An isoleucine in one strand of the target offers a binder two kinds of grip: a hydrophobic side chain to lean against and a backbone available for hydrogen bonding. The target is a DUF3489 domain-containing protein from Rhodobacterales, and the binder is a nanobody of 113 residues. All structures and binding outcomes here come from computation, not experiment.

Target sequence: MAISTQKRAPRSNAGAGGRITKKDQLIKLLGQKNGADIKAISDKFGWQLHSTRAALSGLRKAGYELDTQKLEGKPARYTILSIPPLAEVQLDAA

Starting nanobody: EVQLVESGGGVVQPGGSLRLSCVASRITSDLYLIAWYRQTPGNQRDWLATINYRGYITYADSVKGRFTVSRDNAKNTVYLQMNSLRPEDTALYYCRDPINDYWGQGTLVTVSS

The predicted pose of the binder on its target:
């Protein structure tokens, strides 16, 4: 695995189509109606809790705003409040 | 297939108001996170606001105080209320589902005397 390539303008030569990363899967899970609690996230991905917390921290560092709801006796629940403000305006739709 | 549809654009005088709507063509409760953007010719799309399912909203500084986002979950619809419109608000307005990366086709707002 040799090449450290960088982002390039996307093109129709898309590779195998649709392989999404764990990060993308996490974003989709957190974007659902009530988000997800930390145990549900960990169970879905097969992660230990500390790995799940690290992934959530990584989303915050990437510019996602996450709400954390902590209710007595319940796992912390996370929802997405906002996306990175400069996300992905590279599409030439419209 | 899911498609977002914006509506409510039109021509309005400066100082006027418009309300835009964003609806999914297929209602599955999938409007959990919706963002509004606008674009003028030759420019990138500018982010305006984001609203999540529970109604938490963030706004760009450029529109804070003039634009308000709201949602009606029973109708699976998100609204953008635009007040005190100015000629520089003239643009094509889009809603986006940033989780699934869906965009609407846009609705044109023209602010002109």
């Amino acid at each position: 695995m040799a090449i450290s390539t960088q982002k390039r303008a996307p093109r129709s030569n898309a590779g195998a189509g649709g392989r999404i990363t764990k990060k993308d899967q996490l974003i989709k899970l957190l974007g659902q109606k009530n988000g997800a609690d930390i145990k549900a996230i960990s169970d879905k991905f097969g992660w230990q809790l500390h790995s799940t917390r690290a992934a959530l921290s990584g989303l915050r560092k990437a510019g996602y705003e996450l709400d954390t709801q902590k209710l007595e006796g319940k796992p912390a629940r996370y929802t997405i409040l906002s996306i990175p403000p400069l996300a992905e305006v590279q599409l030439d739709a419209a | 297939e899911v498609q977002l549809v914006e509506s409510g654009g039109g021509v309005v005088q400066p100082g006027g108001s418009l309300r835009l709507s964003c609806v999914a063509s297929r209602i599955t409760s999938d409007l959990y996170l919706i963002a509004w953007y606008r674009q003028t010719p030759g420019n990138q799309r500018d982010w305006l606001a984001t609203i999540n399912y529970r109604g938490y909203i963030t706004y760009a500084d450029s529109v804070k105080g003039r634009f308000t986002v709201s949602r009606d979950n029973a109708k699976n619809t998100v609204y953008l209320q635009m007040n005190s419109l100015r000629p520089e608000d003239t643009a094509l307005y889009y809603c986006r589902d940033p989780i699934n990366d869906y965009w609407g086709q846009g609705t044109l707002v023209t602010v002109s005397s």

Numbering runs sequentially along each chain, without an antibody scheme. Initially, the binder's CDR2 loop lies along the target strand, with binder Asn52 bonded to the backbone of that isoleucine, Ile80. CDR1 meets the target's Gln32 and Lys33, while CDR3 reaches the target's Ile83 and a helix bearing Ile27, Lys28 and Gly31. Each step edits the binder and is compared with the parent sequence, the best design up to that point.

## Step 1: Tyr32 and Arg96

Changing tyrosine 32 to leucine in CDR1 and arginine 96 to histidine in CDR3 is predicted to boost binding. Leu32 keeps the contact with target Lys33 but leaves Gln32, and His96 trades a salt bridge with target Glu88 for packing against Leu86. As the binder shifts, its Asp30 pairs with target Lys33 and its framework Tyr37 bonds to the target's Leu86 backbone. These gains may outweigh the lost bridge, though neither edit can be credited alone. Both enter the parent sequence.

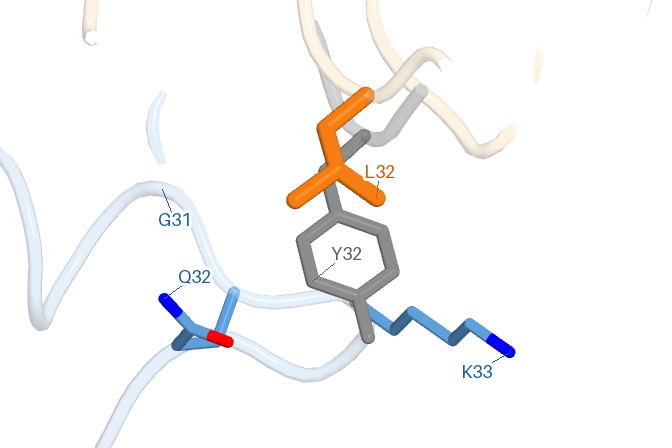
Tyrosine 32 to leucine beside target Gly31, Gln32 and Lys33, with the old side chain gray, the new one orange and target residues blue. Dashes in these pictures mark polar contacts in a single prediction; the description keeps to bonds found in a majority of the models.

## Step 2: Leu33

Leucine 33 to phenylalanine, in CDR1, leaves predicted binding about level. The leucine only grazes the target, whereas the ring rests against its Gly31, Ile80 and Ile83. However, the binder moves: its Asn52 switches from the target's Ile80 backbone to that of Leu81, and its Ile99 leaves target Gly31 for Ile83. Gains and losses appear to cancel, and the edit is not kept.

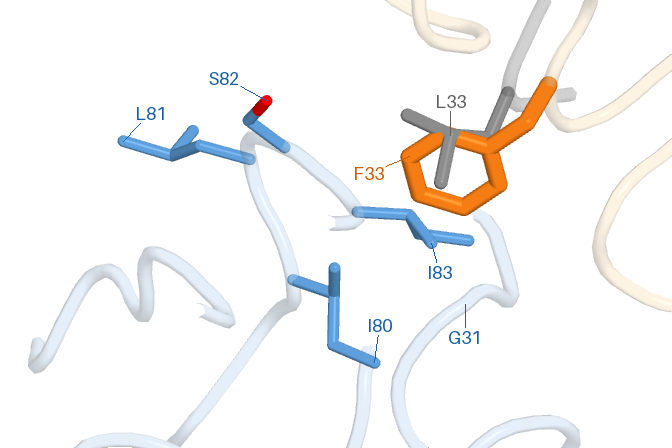
Leucine 33 to phenylalanine among target Gly31, Ile80, Leu81 and Ile83.

## Step 3: Asn52, Tyr56 and Ile99

Together, asparagine 52 to aspartate, tyrosine 56 to glutamate and isoleucine 99 to leucine are predicted to diminish binding sharply. No reliable complex emerges. In the parent sequence, these residues respectively engage the target's Ile80 backbone, Leu81, and the helix at Lys28 and Gly31. Aspartate lacks asparagine's hydrogen-bond donor and glutamate is a poor partner for leucine, but the responsible edit is unresolved.

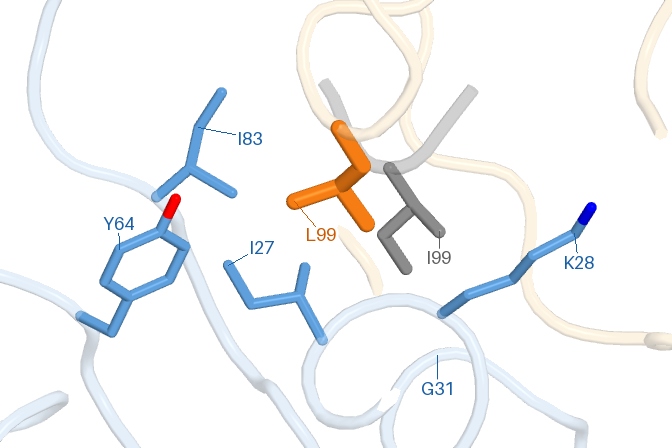
Isoleucine 99 to leucine near target Ile27, Lys28, Gly31 and Ile83.

## Step 4: Asp30

With aspartate 30 to glutamate in CDR1, predicted binding is essentially unchanged. Either acid lies against target Lys33 and forms a salt bridge with it, so the flexible lysine seems to accommodate both lengths. Asp30 stays.

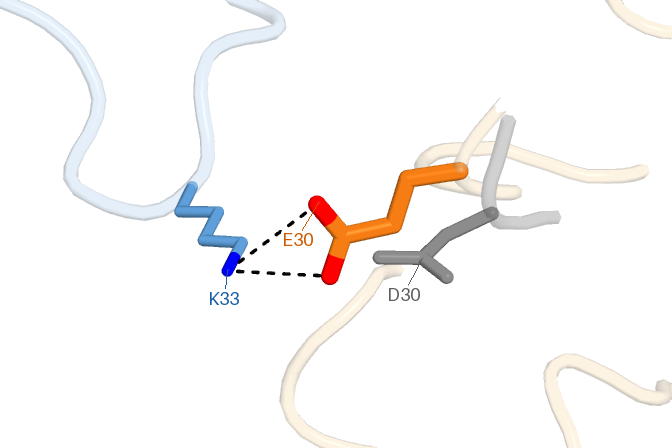
Aspartate 30 to glutamate beside target Lys33.

## Step 5: Tyr53

Tyrosine 53 to lysine, in CDR2, is predicted to diminish binding. The ring lies against target Lys33, and its replacement would bring like charges together there. In the altered pose, Lys53 instead makes a backbone-to-backbone hydrogen bond with target Leu81. That seems poor compensation for losing the binder's Asp30 salt bridge, Asn52 hydrogen bond and Tyr56 packing.

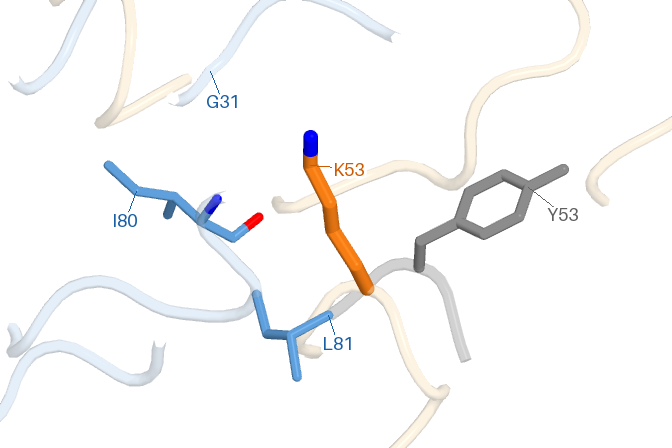
Tyrosine 53 to lysine near target Gly31, Ile80 and Leu81, with the old binder laid onto the new pose.

## Step 6: Tyr56 and Pro98

Combining tyrosine 56 to valine in CDR2 with proline 98 to valine in CDR3 is expected to diminish binding greatly. The original residues cover target Leu81 and Ile83, and without them the binder finds no dependable placement. Since valine is hydrophobic too, the tyrosine's reach or the proline's shape may be what is missing.

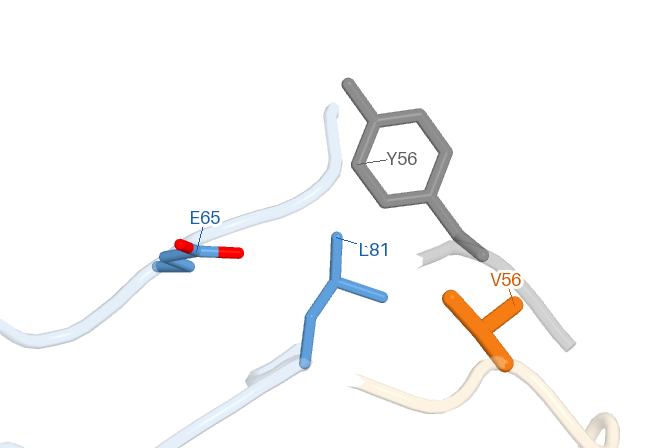
Tyrosine 56 to valine near target Glu65 and Leu81.

## Step 7: Ser29, Leu32 and Pro98

Serine 29 to alanine, leucine 32 to glutamate and proline 98 to tyrosine are jointly predicted to diminish binding severely. Ser29 has no lasting contact, but Leu32 touches target Lys33 and Pro98 touches target Ile83. Although glutamate could in principle pair with the lysine, the variant has no trustworthy pose, so new contacts cannot explain the result.

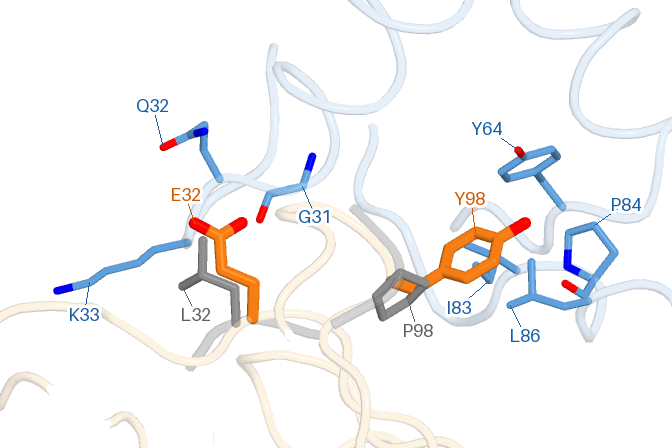
Proline 98 to tyrosine and leucine 32 to glutamate near target Gln32, Lys33, Tyr64 and Ile83, with the variant laid onto the earlier pose.

## Step 8: Tyr56

On its own, tyrosine 56 to glutamine is predicted to diminish binding by a wide margin. Glutamine only brushes target Leu81, the binder shifts, and the salt bridge from its Asp30 to target Lys33 breaks. This isolated edit suggests that the broad aromatic face resting on Leu81 helps seat the whole binder.

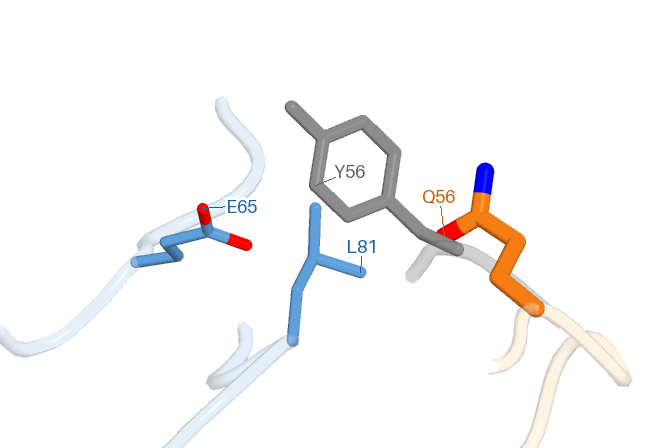
Tyrosine 56 to glutamine beside target Glu65 and Leu81.

## Step 9: His96 and Pro98

Histidine 96 to serine with proline 98 to tryptophan makes little difference to predicted binding. Serine gives up target Leu86, and binder Tyr37 loses its bond to that residue's backbone. Meanwhile, tryptophan spreads across the target's Arg8, Tyr64 and Ile83, and binder Asp101 pairs with Arg8. The repositioned binder apparently exchanges one foothold for another, and the parent sequence stands.

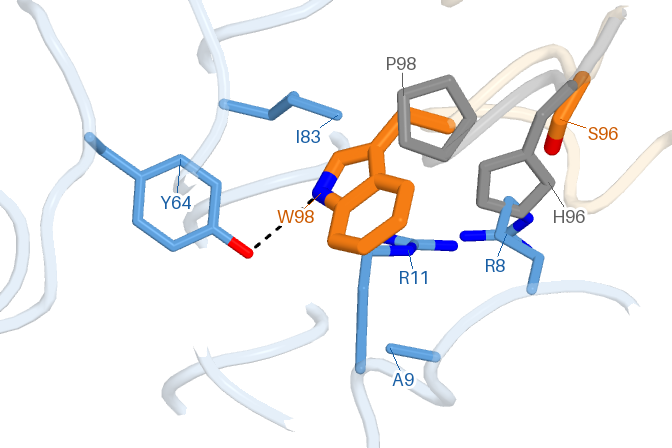
Proline 98 to tryptophan and histidine 96 to serine near target Arg8, Tyr64 and Ile83, with the old binder laid onto the new pose.

## Step 10: Ser29, Leu33 and His96

A design carrying serine 29 to glycine, leucine 33 to phenylalanine and histidine 96 to phenylalanine is predicted to boost binding. Position 29 still has no steady partner. Phe33 reaches the target's Gly31, Ile80 and Ile83, and Phe96 offers target Leu86 a more hydrophobic ring. The pose changes, costing the binder's Asp30 salt bridge, but the backbones of binder Pro98 and Ile99 now bond to target Arg8 and Arg11 respectively. Because Phe33 alone was neutral, the gain probably needs at least one companion edit. All three are carried forward.

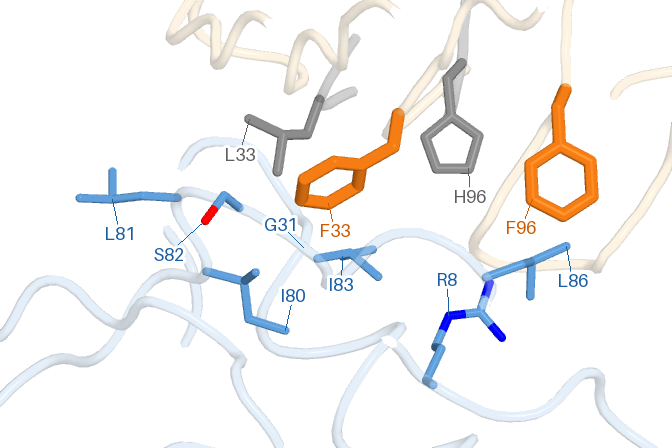
Leucine 33 to phenylalanine and histidine 96 to phenylalanine among target Gly31, Ile80, Ile83 and Leu86.

## Step 11: Asn52 and Pro98

Pairing asparagine 52 to valine with proline 98 to tryptophan is predicted to diminish binding steeply. Valine touches target Ile80, but its side chain cannot reproduce the hydrogen bonds to the backbone there and at Leu81. Tryptophan contacts target Ile27 and Ile83, while the bonds to target Arg8, Arg11 and Leu86 disappear. New packing around target Pro10 seems unable to replace this polar network.

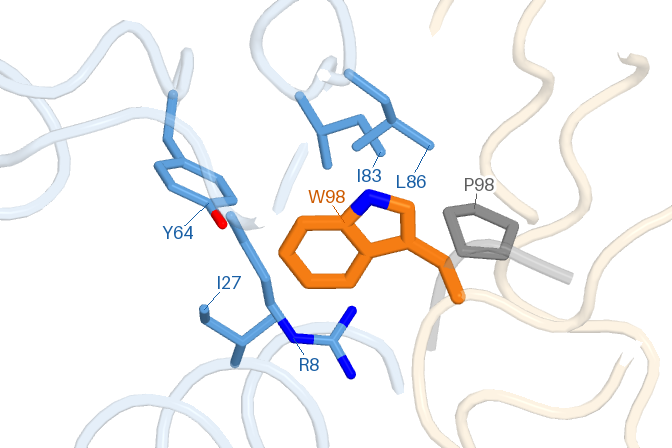
Proline 98 to tryptophan near target Arg8, Ile27 and Ile83.

## Step 12: Leu32 and Asp101

Leucine 32 to alanine and aspartate 101 to isoleucine are together expected to diminish binding. Leu32 spans the target's Lys28, Gly31 and Gln32, while alanine scarcely reaches Gly31. In CDR3, Asp101 forms salt bridges with target Arg8 and Arg11, which uncharged isoleucine cannot do. Either loss could account for the decline.

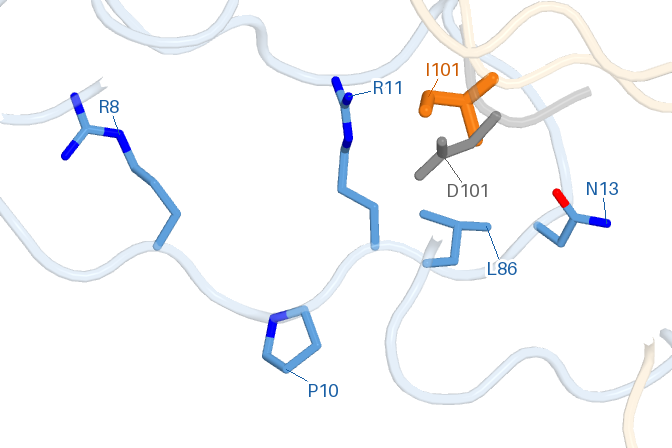
Aspartate 101 to isoleucine near target Arg8 and Arg11.

## Step 13: Phe96 and Pro98

Phenylalanine 96 to arginine plus proline 98 to tyrosine is predicted to diminish binding substantially. Arginine leaves target Leu86 and finds no stable partner. Tyrosine keeps target Ile83 and bonds to Tyr64, but the displaced binder loses its hydrogen bonds to target Arg8, Arg11 and Leu86. A positive charge may suit this hydrophobic, arginine-flanked region poorly, though the tyrosine's bulk could also contribute.

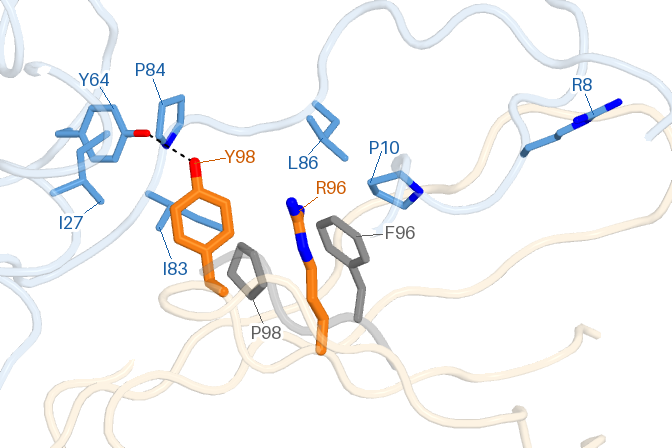
Proline 98 to tyrosine and phenylalanine 96 to arginine near target Arg8, Tyr64, Ile83 and Leu86.

## Step 14: Tyr56 and Pro98

Introducing tyrosine 56 to glutamine alongside proline 98 to isoleucine is predicted to diminish binding heavily. The complex can no longer be modelled with confidence. In this parent sequence, Tyr56 both covers target Leu81 and bonds to Glu65, while Pro98 engages target Arg8 and Ile83. The glutamine edit was already costly alone, so little can be inferred about isoleucine.

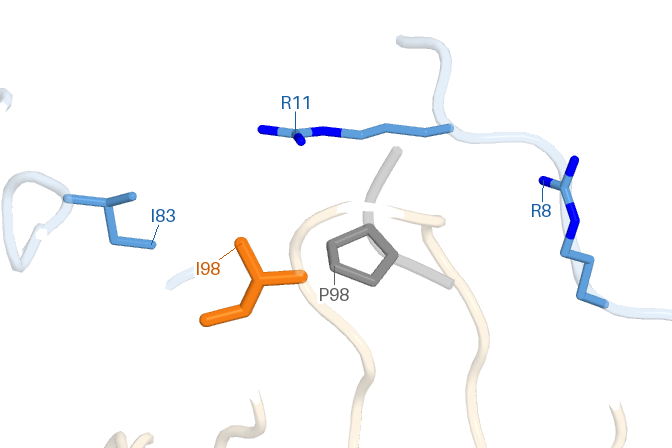
Proline 98 to isoleucine near target Arg8, Arg11 and Ile83.

## Step 15: Ile99

Isoleucine 99 to valine, in CDR3, is predicted to boost binding. The shorter side chain keeps target Lys28 but releases Ile27 and Ile83, and the backbone bond to target Arg11 goes too. In CDR2, binder Thr58 gains a hydrogen bond to target Ser82, and Asn52 now rests against target Leu81 instead of bonding to it. The local contacts do not explain the gain, though a smaller residue may let CDR2 settle better. Val99 joins the parent sequence.

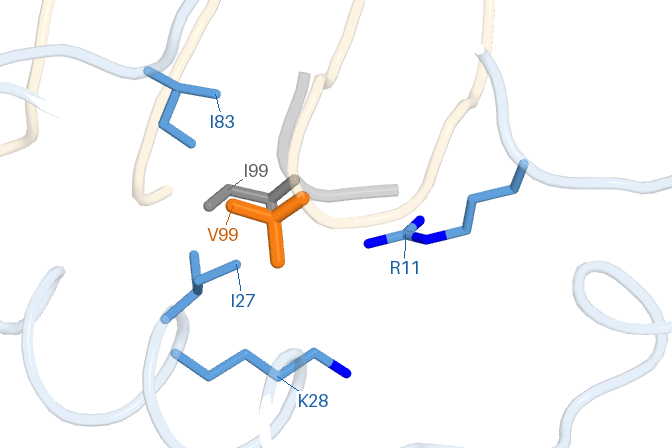
Isoleucine 99 to valine among target Arg11, Ile27, Lys28 and Ile83.

## Step 16: Tyr56

Tyrosine 56 to methionine is expected to diminish binding. Methionine holds neither target Glu65 nor Leu81, and binder Asn52 loses its bond to the target's Ile80 backbone, although other binder residues move onto Leu81. A flexible hydrophobic chain seems an inadequate substitute for a ring with a hydroxyl group.

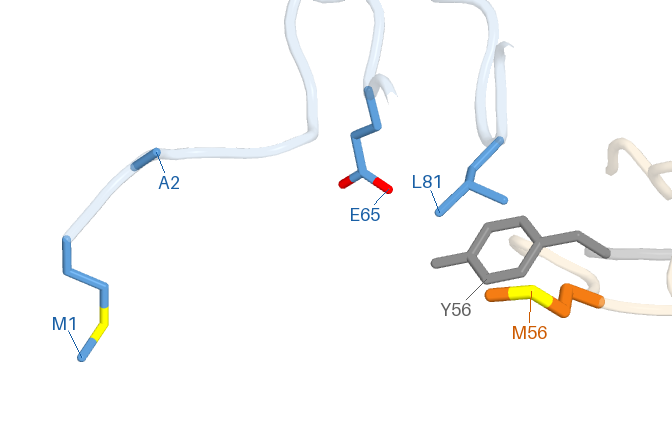
Tyrosine 56 to methionine near target Glu65 and Leu81.

## Step 17: Ile57, Thr58 and Val99

Taken together, isoleucine 57 to alanine, threonine 58 to isoleucine and valine 99 to isoleucine are predicted to diminish binding. Position 57 has no steady contact in either form. Ile58 touches target Ser82 but lacks the hydroxyl to bond with it, while Ile99 recovers target Arg11 and Ile83. The result agrees with the earlier preference for valine, although the lost hydrogen bond may also matter.

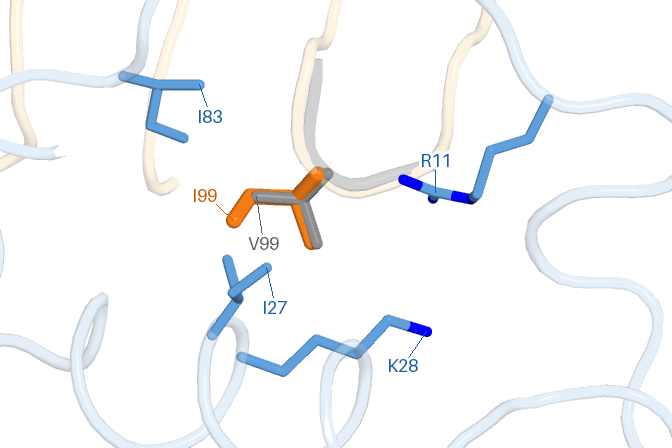
Valine 99 to isoleucine among target Arg11, Lys28 and Ile83.

## Step 18: Pro98 and Asp101

Proline 98 to serine with aspartate 101 to glutamine is predicted to diminish binding markedly. Serine hardly meets target Ile83 and loses the backbone bond to Arg8, while neutral glutamine engages neither target arginine. The binder shifts, and its Thr58 lets go of target Ser82. CDR3 probably suffers from losing packing and charge pairing at once.

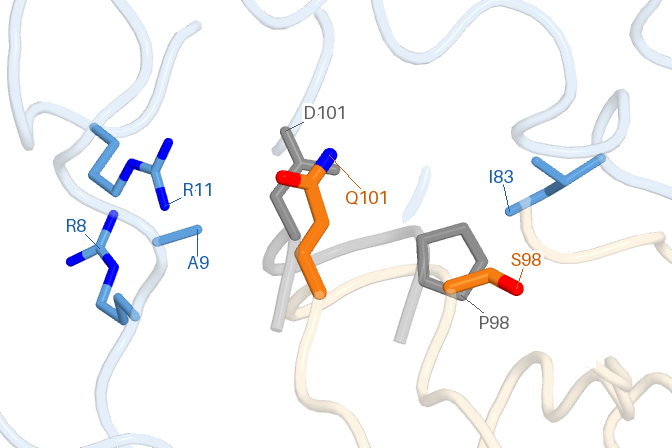
Aspartate 101 to glutamine and proline 98 to serine near target Arg8, Arg11 and Ile83.

## What the target favors

The best design is that of step 15, with Gly29, Leu32, Phe33, Phe96 and Val99 in place of the starting residues. Its interface is modelled confidently, and its predicted binding is far stronger than at the start.

Final nanobody: EVQLVESGGGVVQPGGSLRLSCVASRITGDLLFIAWYRQTPGNQRDWLATINYRGYITYADSVKGRFTVSRDNAKNTVYLQMNSLRPEDTALYYCFDPVNDYWGQGTLVTVSS

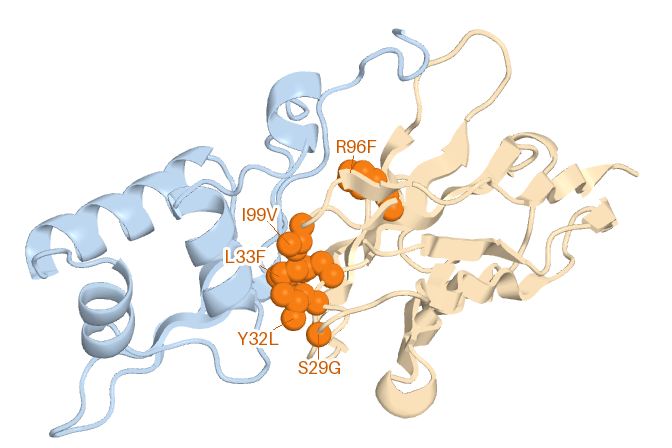
The whole final complex, with the target pale blue, the binder pale orange and side chains that differ from the start as orange spheres.

Along the target's strands, the predictions favor tyrosine at binder position 56 against Leu81 and Glu65, and polar side chains at 52 and 58 for the Ile80 backbone and Ser82. Binder Tyr53 suits target Lys33. Single edits support the two tyrosines and the compact Val99 beside target Lys28.

Evidence from combined edits favors hydrophobic side chains elsewhere: Leu32 and Phe33 around target Gly31, Pro98 against target Ile83, and Phe96 against target Leu86, whose backbone also bonds to framework Tyr37. An acid at binder position 101 complements target Arg8 and Arg11.

The predictions argue against replacing Tyr56, putting lysine at 53, or making combinations that remove the hydrogen bonding of Asn52 or the charge of Asp101. No design lacking Pro98 improves on its parent sequence, although that position is never edited alone. Extra bulk is not reliably rewarded, and the favored side chains are those that fit while preserving the hydrogen bonds along the target's strand.